# Nanobody variants against an Elizabethkingia protein

The target was an N-terminal domain-containing protein from Elizabethkingia.

Target sequence: MEISEKRKVLINLSEQARTIREEQSLDCTINSILISEFYQNAENTTFKTFWDWKKEGYKIIKGSKAFLIWGKKREAQKHNENAEEPEEYKFFPICFLFSNAQVEPSKNKKNADTDLQTAEV

Starting nanobody, numbered sequentially along the chain: EVQLVESGGGVVQPGGSLRLSCAASGFTLDYYALLWYRQAAGIERELIATIDSDGYTIYVDSVKGRFTISRDNSENTMYLQMNSLRAEDTGLYYCARQGDGDYDYEYWGQGTLVTVSS

Modelled complex:
Amino acid sequence: MEISEKRKVLINLSEQARTIREEQSLDCTINSILISEFYQNAENTTFKTFWDWKKEGYKIIKGSKAFLIWGKKREAQKHNENAEEPEEYKFFPICFLFSNAQVEPSKNKKNADTDLQTAEV
Amino acid sequence: EVQLVESGGGVVQPGGSLRLSCAASGFTLDYYALLWYRQAAGIERELIATIDSDGYTIYVDSVKGRFTISRDNSENTMYLQMNSLRAEDTGLYYCARQGDGDYDYEYWGQGTLVTVSS
């Protein structure tokens, strides 16, 4: 089973982020360093998941490439009734973020925001 | 609306095979890890297999080598191929989708029943 190119890139950036954290004695997560050191710039200042953008009334512009971070670690144990040893695994999925530069208001969000802004002006 | 619908459960003899499907709607698989859980009677729901957005897979030891998780993003569907089934594999099987970001929230299907009986 080969590691994907996306996962290889994220692993490489994460190794660089760990070096930065150690050299600067930072007390923050690898994900925060990925965002602050590699992803943020003048155009890309806010990063959220697809779901968070959708909840706020935005959709992702077709063709946008996500910014990669690590998702929540998954662990599980299975307790076998036949007294087999518990099974454990650890898993870090890729989490996809999209920036403010990669979203546009959905049709419903555009109408609602326009109505509210008009009422206030 | 995010929805997951499991199918393919049934009754099978020990040593038999089943293929479960998890059809997704309201989101695309491309950005999400997918998971299979199972729940035997009187036991807490257990995570048994995961497949990340990039195809990376992890299994618990009790199913490794017998079960194969896969995804078909063009069909918006995940699968679990179960071979060499044992009585201990009996249970209700759920598919689930990775929560967003730091949230614990996962989306779940309603489950499909697998019965392995002699």

All structures and binding effects here were computed rather than measured, and only experiments could confirm them.

## CDR1 and CDR3 at the target's aromatic residues

The first mutant changed binder Tyr31 to Asp, in CDR1, where the tyrosine had rested against target Phe96 and Phe98. Predicted affinity fell. The model could not place this mutant reliably, but a short, charged side chain was probably a poor partner for two phenyl rings.

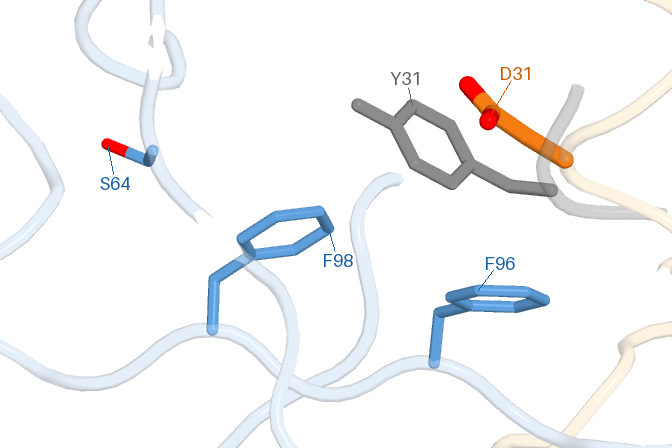
Binder Tyr31 to Asp is laid onto the parent's pose near target Phe96 and Phe98, with the old side chain gray, the new one orange and target residues blue. In every panel, a dashed line is a polar contact in that particular model; the text goes by what most predictions agree on, which may be fewer bonds.

In CDR3, binder Tyr107 to Phe removed the hydroxyl from a residue that only grazed target Trp51. Predicted affinity was essentially unchanged, and the parent sequence was kept. Phe107 made no lasting contact, while binder Tyr31 gained one with target Phe50. The hydroxyl apparently contributed little.

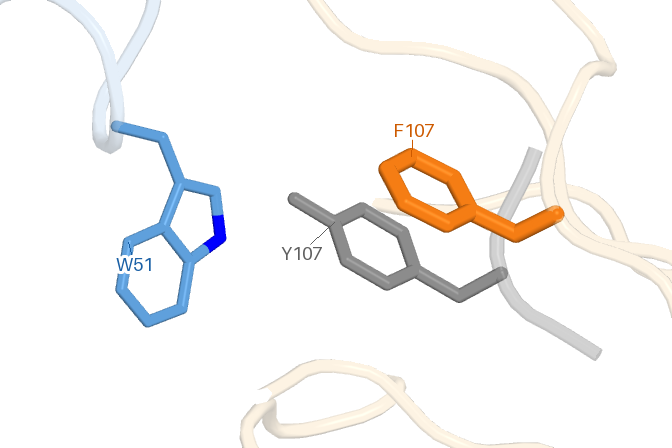
Binder Tyr107 to Phe is shown with target Trp51.

Binder Gly99 to His added a side chain at a CDR3 position that had lightly touched target Arg74. This mutant ranked worse than the parent sequence. No dependable pose emerged; the loop may have needed glycine's small size or backbone freedom.

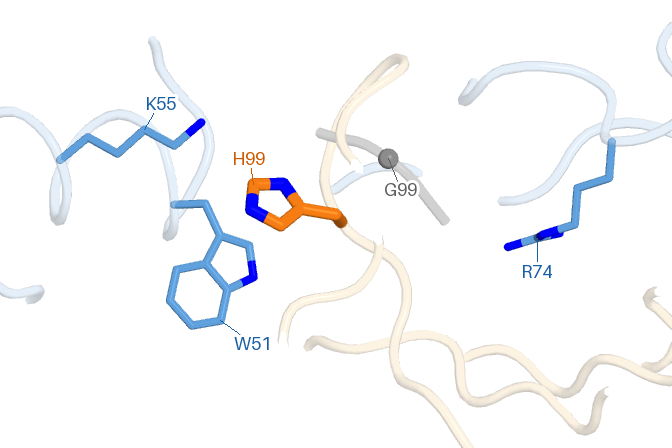
Binder Gly99 to His is shown with target Trp51, Lys55 and Arg74.

Binder Tyr31 to Leu exchanged the ring lying on target Phe96 and Phe98 for a branched aliphatic group. By the model, the mutant was less likely to bind. Its placement was uncertain. Since neither Asp nor Leu matched Tyr, the site seemed to reward an aromatic ring's reach and flat face beyond hydrophobicity alone.

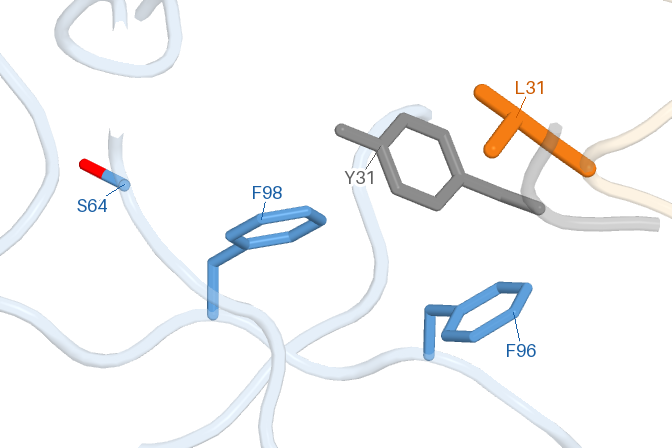
Binder Tyr31 to Leu is shown with target Ser64, Phe96 and Phe98.

## Around the target's Lys72 to Glu75 loop

Binder Asp104 to Gly removed a CDR3 side chain that had lain against target Lys72 and formed a salt bridge with it. Predicted affinity rose, and this mutant became the parent sequence. Gly104 only brushed Lys72, and the nanobody shifted. Binder Tyr31 met target Phe50, and binder Leu47 and Thr50 met target Arg74, while binder Asp54, Ile58 and Glu106 lost their packing against target Ile94, Phe91 and Arg74, respectively. Exposed salt bridges often yield little net energy, and a more flexible loop may have allowed a better overall fit.

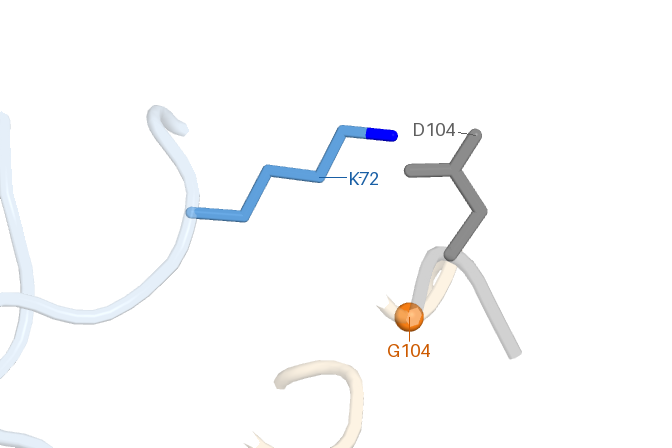
Binder Asp104 to Gly is shown with target Lys72.

The next mutant combined three binder changes: Gly26 to Leu in CDR1, with Tyr103 to Phe and Glu106 to Asp in CDR3. Gly26 had skimmed target Trp51, and Tyr103 had hydrogen-bonded to target Asp52. Glu106 had made backbone-mediated hydrogen bonds with target Glu75, with their negative charges close together. The combination was superior by the score, and all three changes were carried forward.

In the shifted pose, Leu26 grazed target Asp113, Phe103 had no stable partner, and Asp106 formed a salt bridge with target Arg74. Binder Ala33, Ile58 and Asp100 gained contacts with target Pro93, Phe91 and Thr49, respectively, while binder Tyr31 left target Phe98 and binder Leu47 and Thr50 left Arg74. Trading repulsion for attraction at position 106 plausibly helped, but this mutant could not assign credit to any one change.

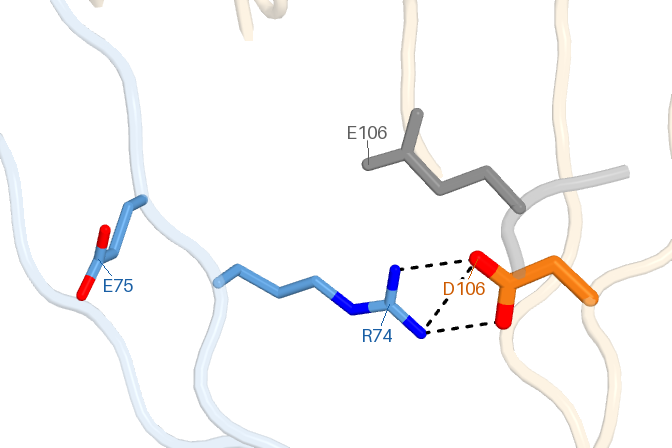
Binder Glu106 to Asp is shown with target Arg74 and Glu75.

## Target Pro93 and the N-terminal segment

Binder Ala33 to Asn enlarged a CDR1 residue whose methyl group had sat against target Pro93. Predicted affinity fell sharply. The model found no convincing complex, perhaps because a larger, polar amide could not fit against the nonpolar proline ring.

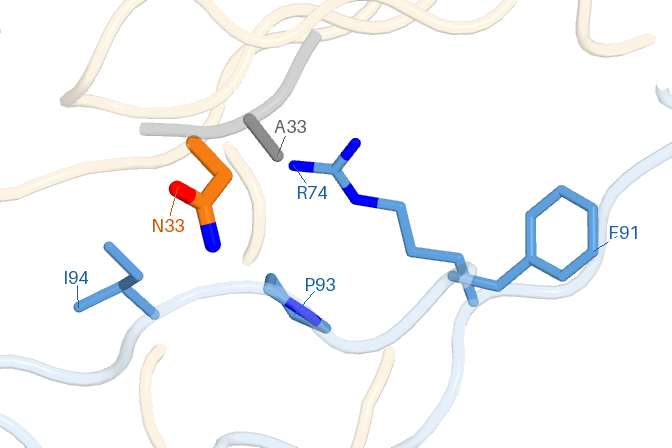
Binder Ala33 to Asn is shown with target Arg74, Phe91, Pro93 and Ile94.

In CDR2, binder Asp54 to Glu lengthened a side chain that had hydrogen-bonded to target Ser4 and paired with target Arg7. The mutant ranked far worse. Glu54 formed a salt bridge with target Lys6 instead. Binder Asp52 also lost its hydrogen bond to the backbone of target Ile94, and binder Asp102 came away from target Gly71. With the charge conserved, the carboxylate's exact position seemed to be what mattered.

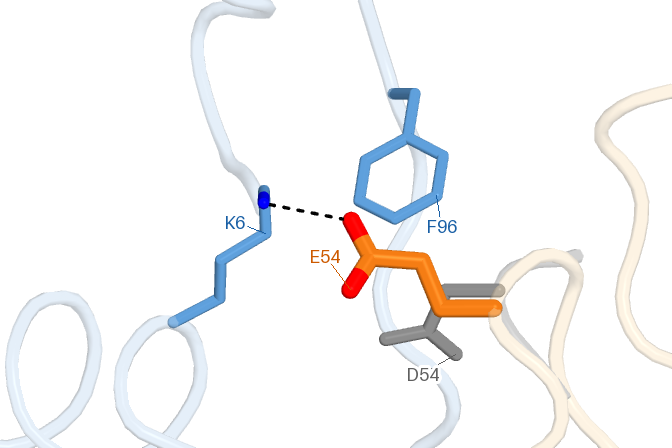
Binder Asp54 to Glu is shown near target Lys6 and Phe96, with the parent laid onto the mutant's pose.

## The start of CDR3 and neighboring CDR1

Binder Gly101 to Leu added bulk where CDR3 had made glancing contact with target Thr49, Gly71, Lys72 and Cys95. Predicted affinity was lower than for the parent sequence. Leu101 settled against target Ile69 and Cys95, and the backbone of binder Gly104 bonded to target Lys72, but binder Asp102 lost contact with target Gly71. The added packing may have cost the loop its preferred shape.

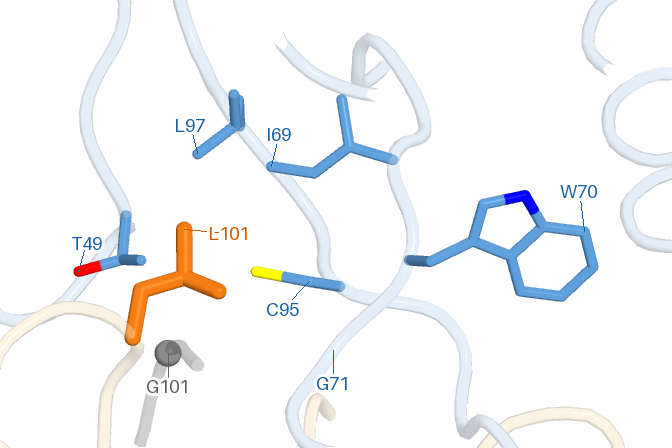
Binder Gly101 to Leu is shown with target Thr49, Ile69, Gly71 and Cys95.

Binder Gly99 to Trp put an indole on the residue that had just reached target Arg74. The model judged this mutant much less likely to bind. It gave no trustworthy pose, as with histidine earlier, and both results suggested little tolerance for a bulky ring here.

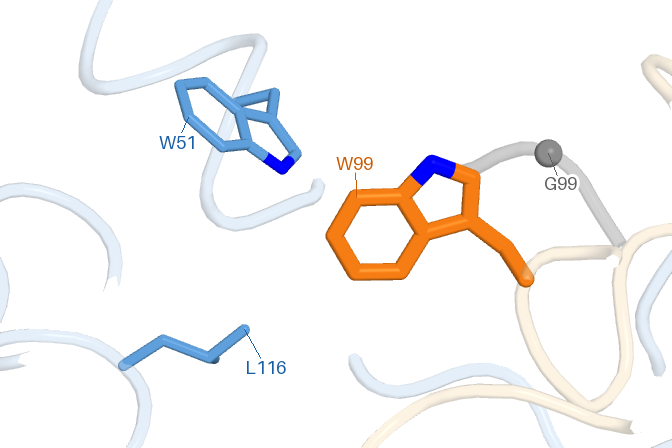
Binder Gly99 to Trp is laid onto the parent's pose, with target Trp51 and Leu116.

Binder Gln98 to Met replaced the amide of a residue lying against target Pro93 with a thioether. By the score, the result was markedly inferior. The binding geometry was unresolved, but because the side chains are similar in length, the amide's hydrogen-bonding ability may have mattered.

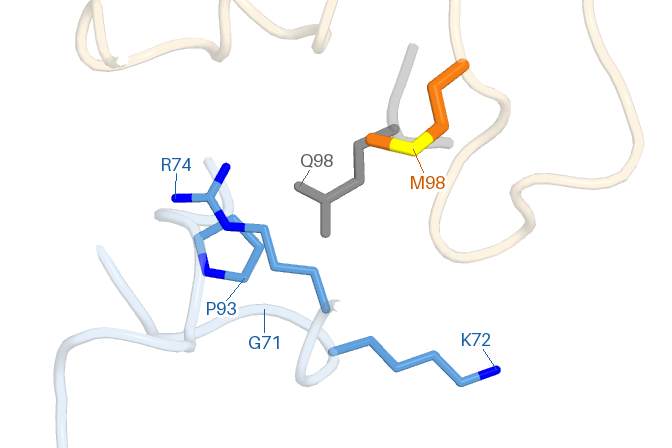
Binder Gln98 to Met is shown with target Gly71, Lys72, Arg74 and Pro93.

In CDR1, binder Tyr32 to Leu removed a ring that had scarcely touched target Trp51. Predicted affinity was much lower. Leu32 held no consistent contact and the pose moved, bringing binder Thr50 onto target Arg74 and the binder Gly104 backbone into a hydrogen bond with target Lys72. These contacts did not explain so large a drop.

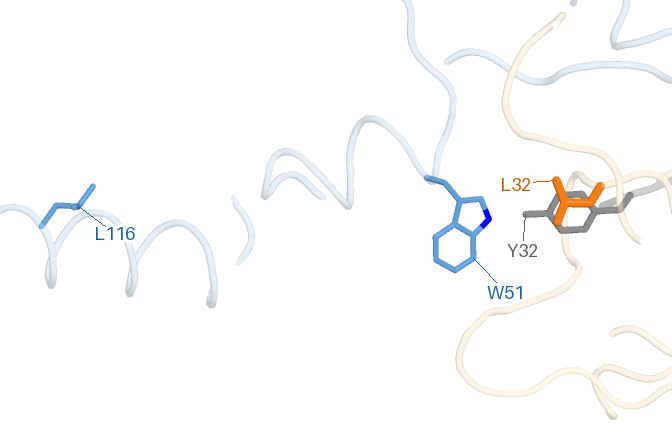
Binder Tyr32 to Leu is shown with target Trp51 and Leu116.

## CDR2 along target Phe91 to Phe96

Binder Ile58 to Asn put a polar group where isoleucine had leaned on target Phe91. The mutant ranked far worse than the parent sequence. It could not be positioned with confidence, and loss of hydrophobic cover for the phenyl ring was a likely cause.

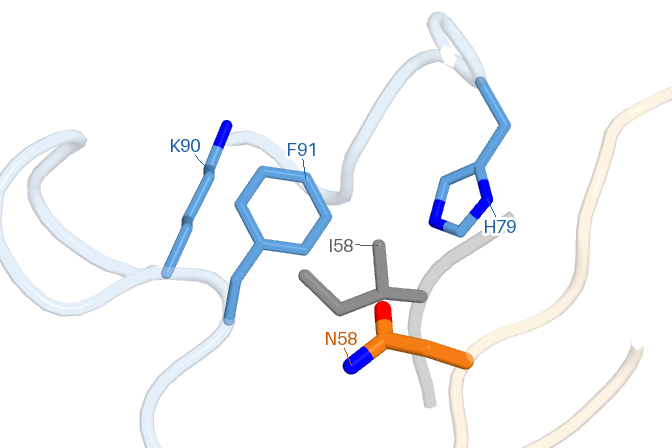
Binder Ile58 to Asn is shown with target His79, Lys90 and Phe91.

Binder Asp52 to Ile replaced a residue that had formed a salt bridge with target Arg7, hydrogen-bonded to the target Ile94 backbone, and touched target Phe91 and Pro93. Predicted affinity fell steeply. No reliable arrangement was found, presumably because isoleucine could supply neither polar interaction.

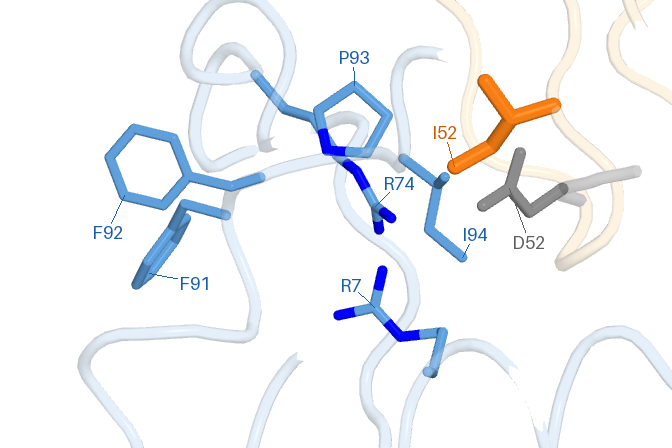
Binder Asp52 to Ile is shown with target Arg7, Phe91, Pro93 and Ile94.

Binder Ser53 to Asp added a charge where serine had brushed target Ile94 and Phe96. By the model, binding became far less likely. Asp53 lay against Phe96 in a shifted pose, and binder Tyr31 and Leu47 reached target Phe98 and Arg74, respectively. However, binder Asp52 lost its bond to target Ile94, binder Asp54 its salt bridge to target Arg7, and binder Asp102 its contact with target Gly71. A third consecutive aspartate, facing nonpolar residues, probably displaced its neighbors.

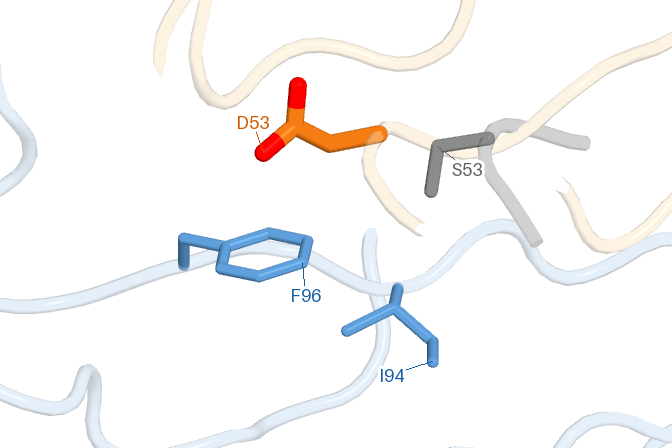
Binder Ser53 to Asp is shown with target Ile94 and Phe96.

## CDR3 beside target Asp52

Binder Phe103 to Tyr returned the hydroxyl to a ring that had lacked any persistent target contact. Predicted affinity rose, and the change was kept. Tyr103 again hydrogen-bonded to target Asp52, and the binder Gly104 backbone bonded to target Lys72. The hydroxyl probably anchored the loop, suggesting that the earlier triple mutant had gained despite Phe103.

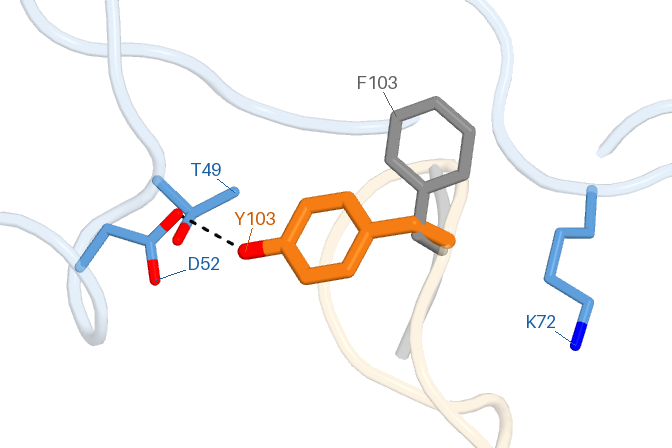
Binder Phe103 to Tyr is shown with target Thr49, Asp52 and Lys72.

## The interface as a whole

That mutant was the best overall and ranked far better than the start, although its predicted interface was only moderately confident. It retained Gly26 to Leu, Asp104 to Gly and Glu106 to Asp.

Final sequence: EVQLVESGGGVVQPGGSLRLSCAASLFTLDYYALLWYRQAAGIERELIATIDSDGYTIYVDSVKGRFTISRDNSENTMYLQMNSLRAEDTGLYYCARQGDGDYGYDYWGQGTLVTVSS

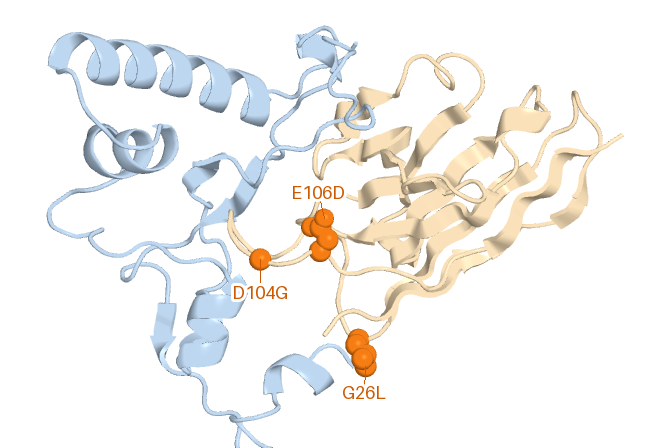
The final complex is shown with the target pale blue, the binder pale orange and side chains that differ from the start as orange spheres.

The predictions favored precisely placed polar groups beside nonpolar packing. In CDR2, this meant aspartates at binder positions 52 and 54 facing target Arg7, a neutral Ser53 between them, and hydrophobic Ile58 on target Phe91. In CDR1, they favored Tyr31 on target Phe96, small Ala33 on target Pro93, and Tyr32, which hydrogen-bonded to target Trp51 in the final model. In CDR3, they preferred Gln98, glycines at 99, 101 and 104, and Tyr103 as a hydrogen-bond partner for target Asp52. Binder Leu26 and Asp106, the latter paired with target Arg74, were supported only in combination.

The predictions disfavored adding bulk at binder positions 33, 99 and 101, removing the rings at 31 and 32, and lengthening, removing or adding an acid at 52 to 54. Extra contacts alone did not guarantee higher predicted affinity, especially when existing ones were lost in exchange.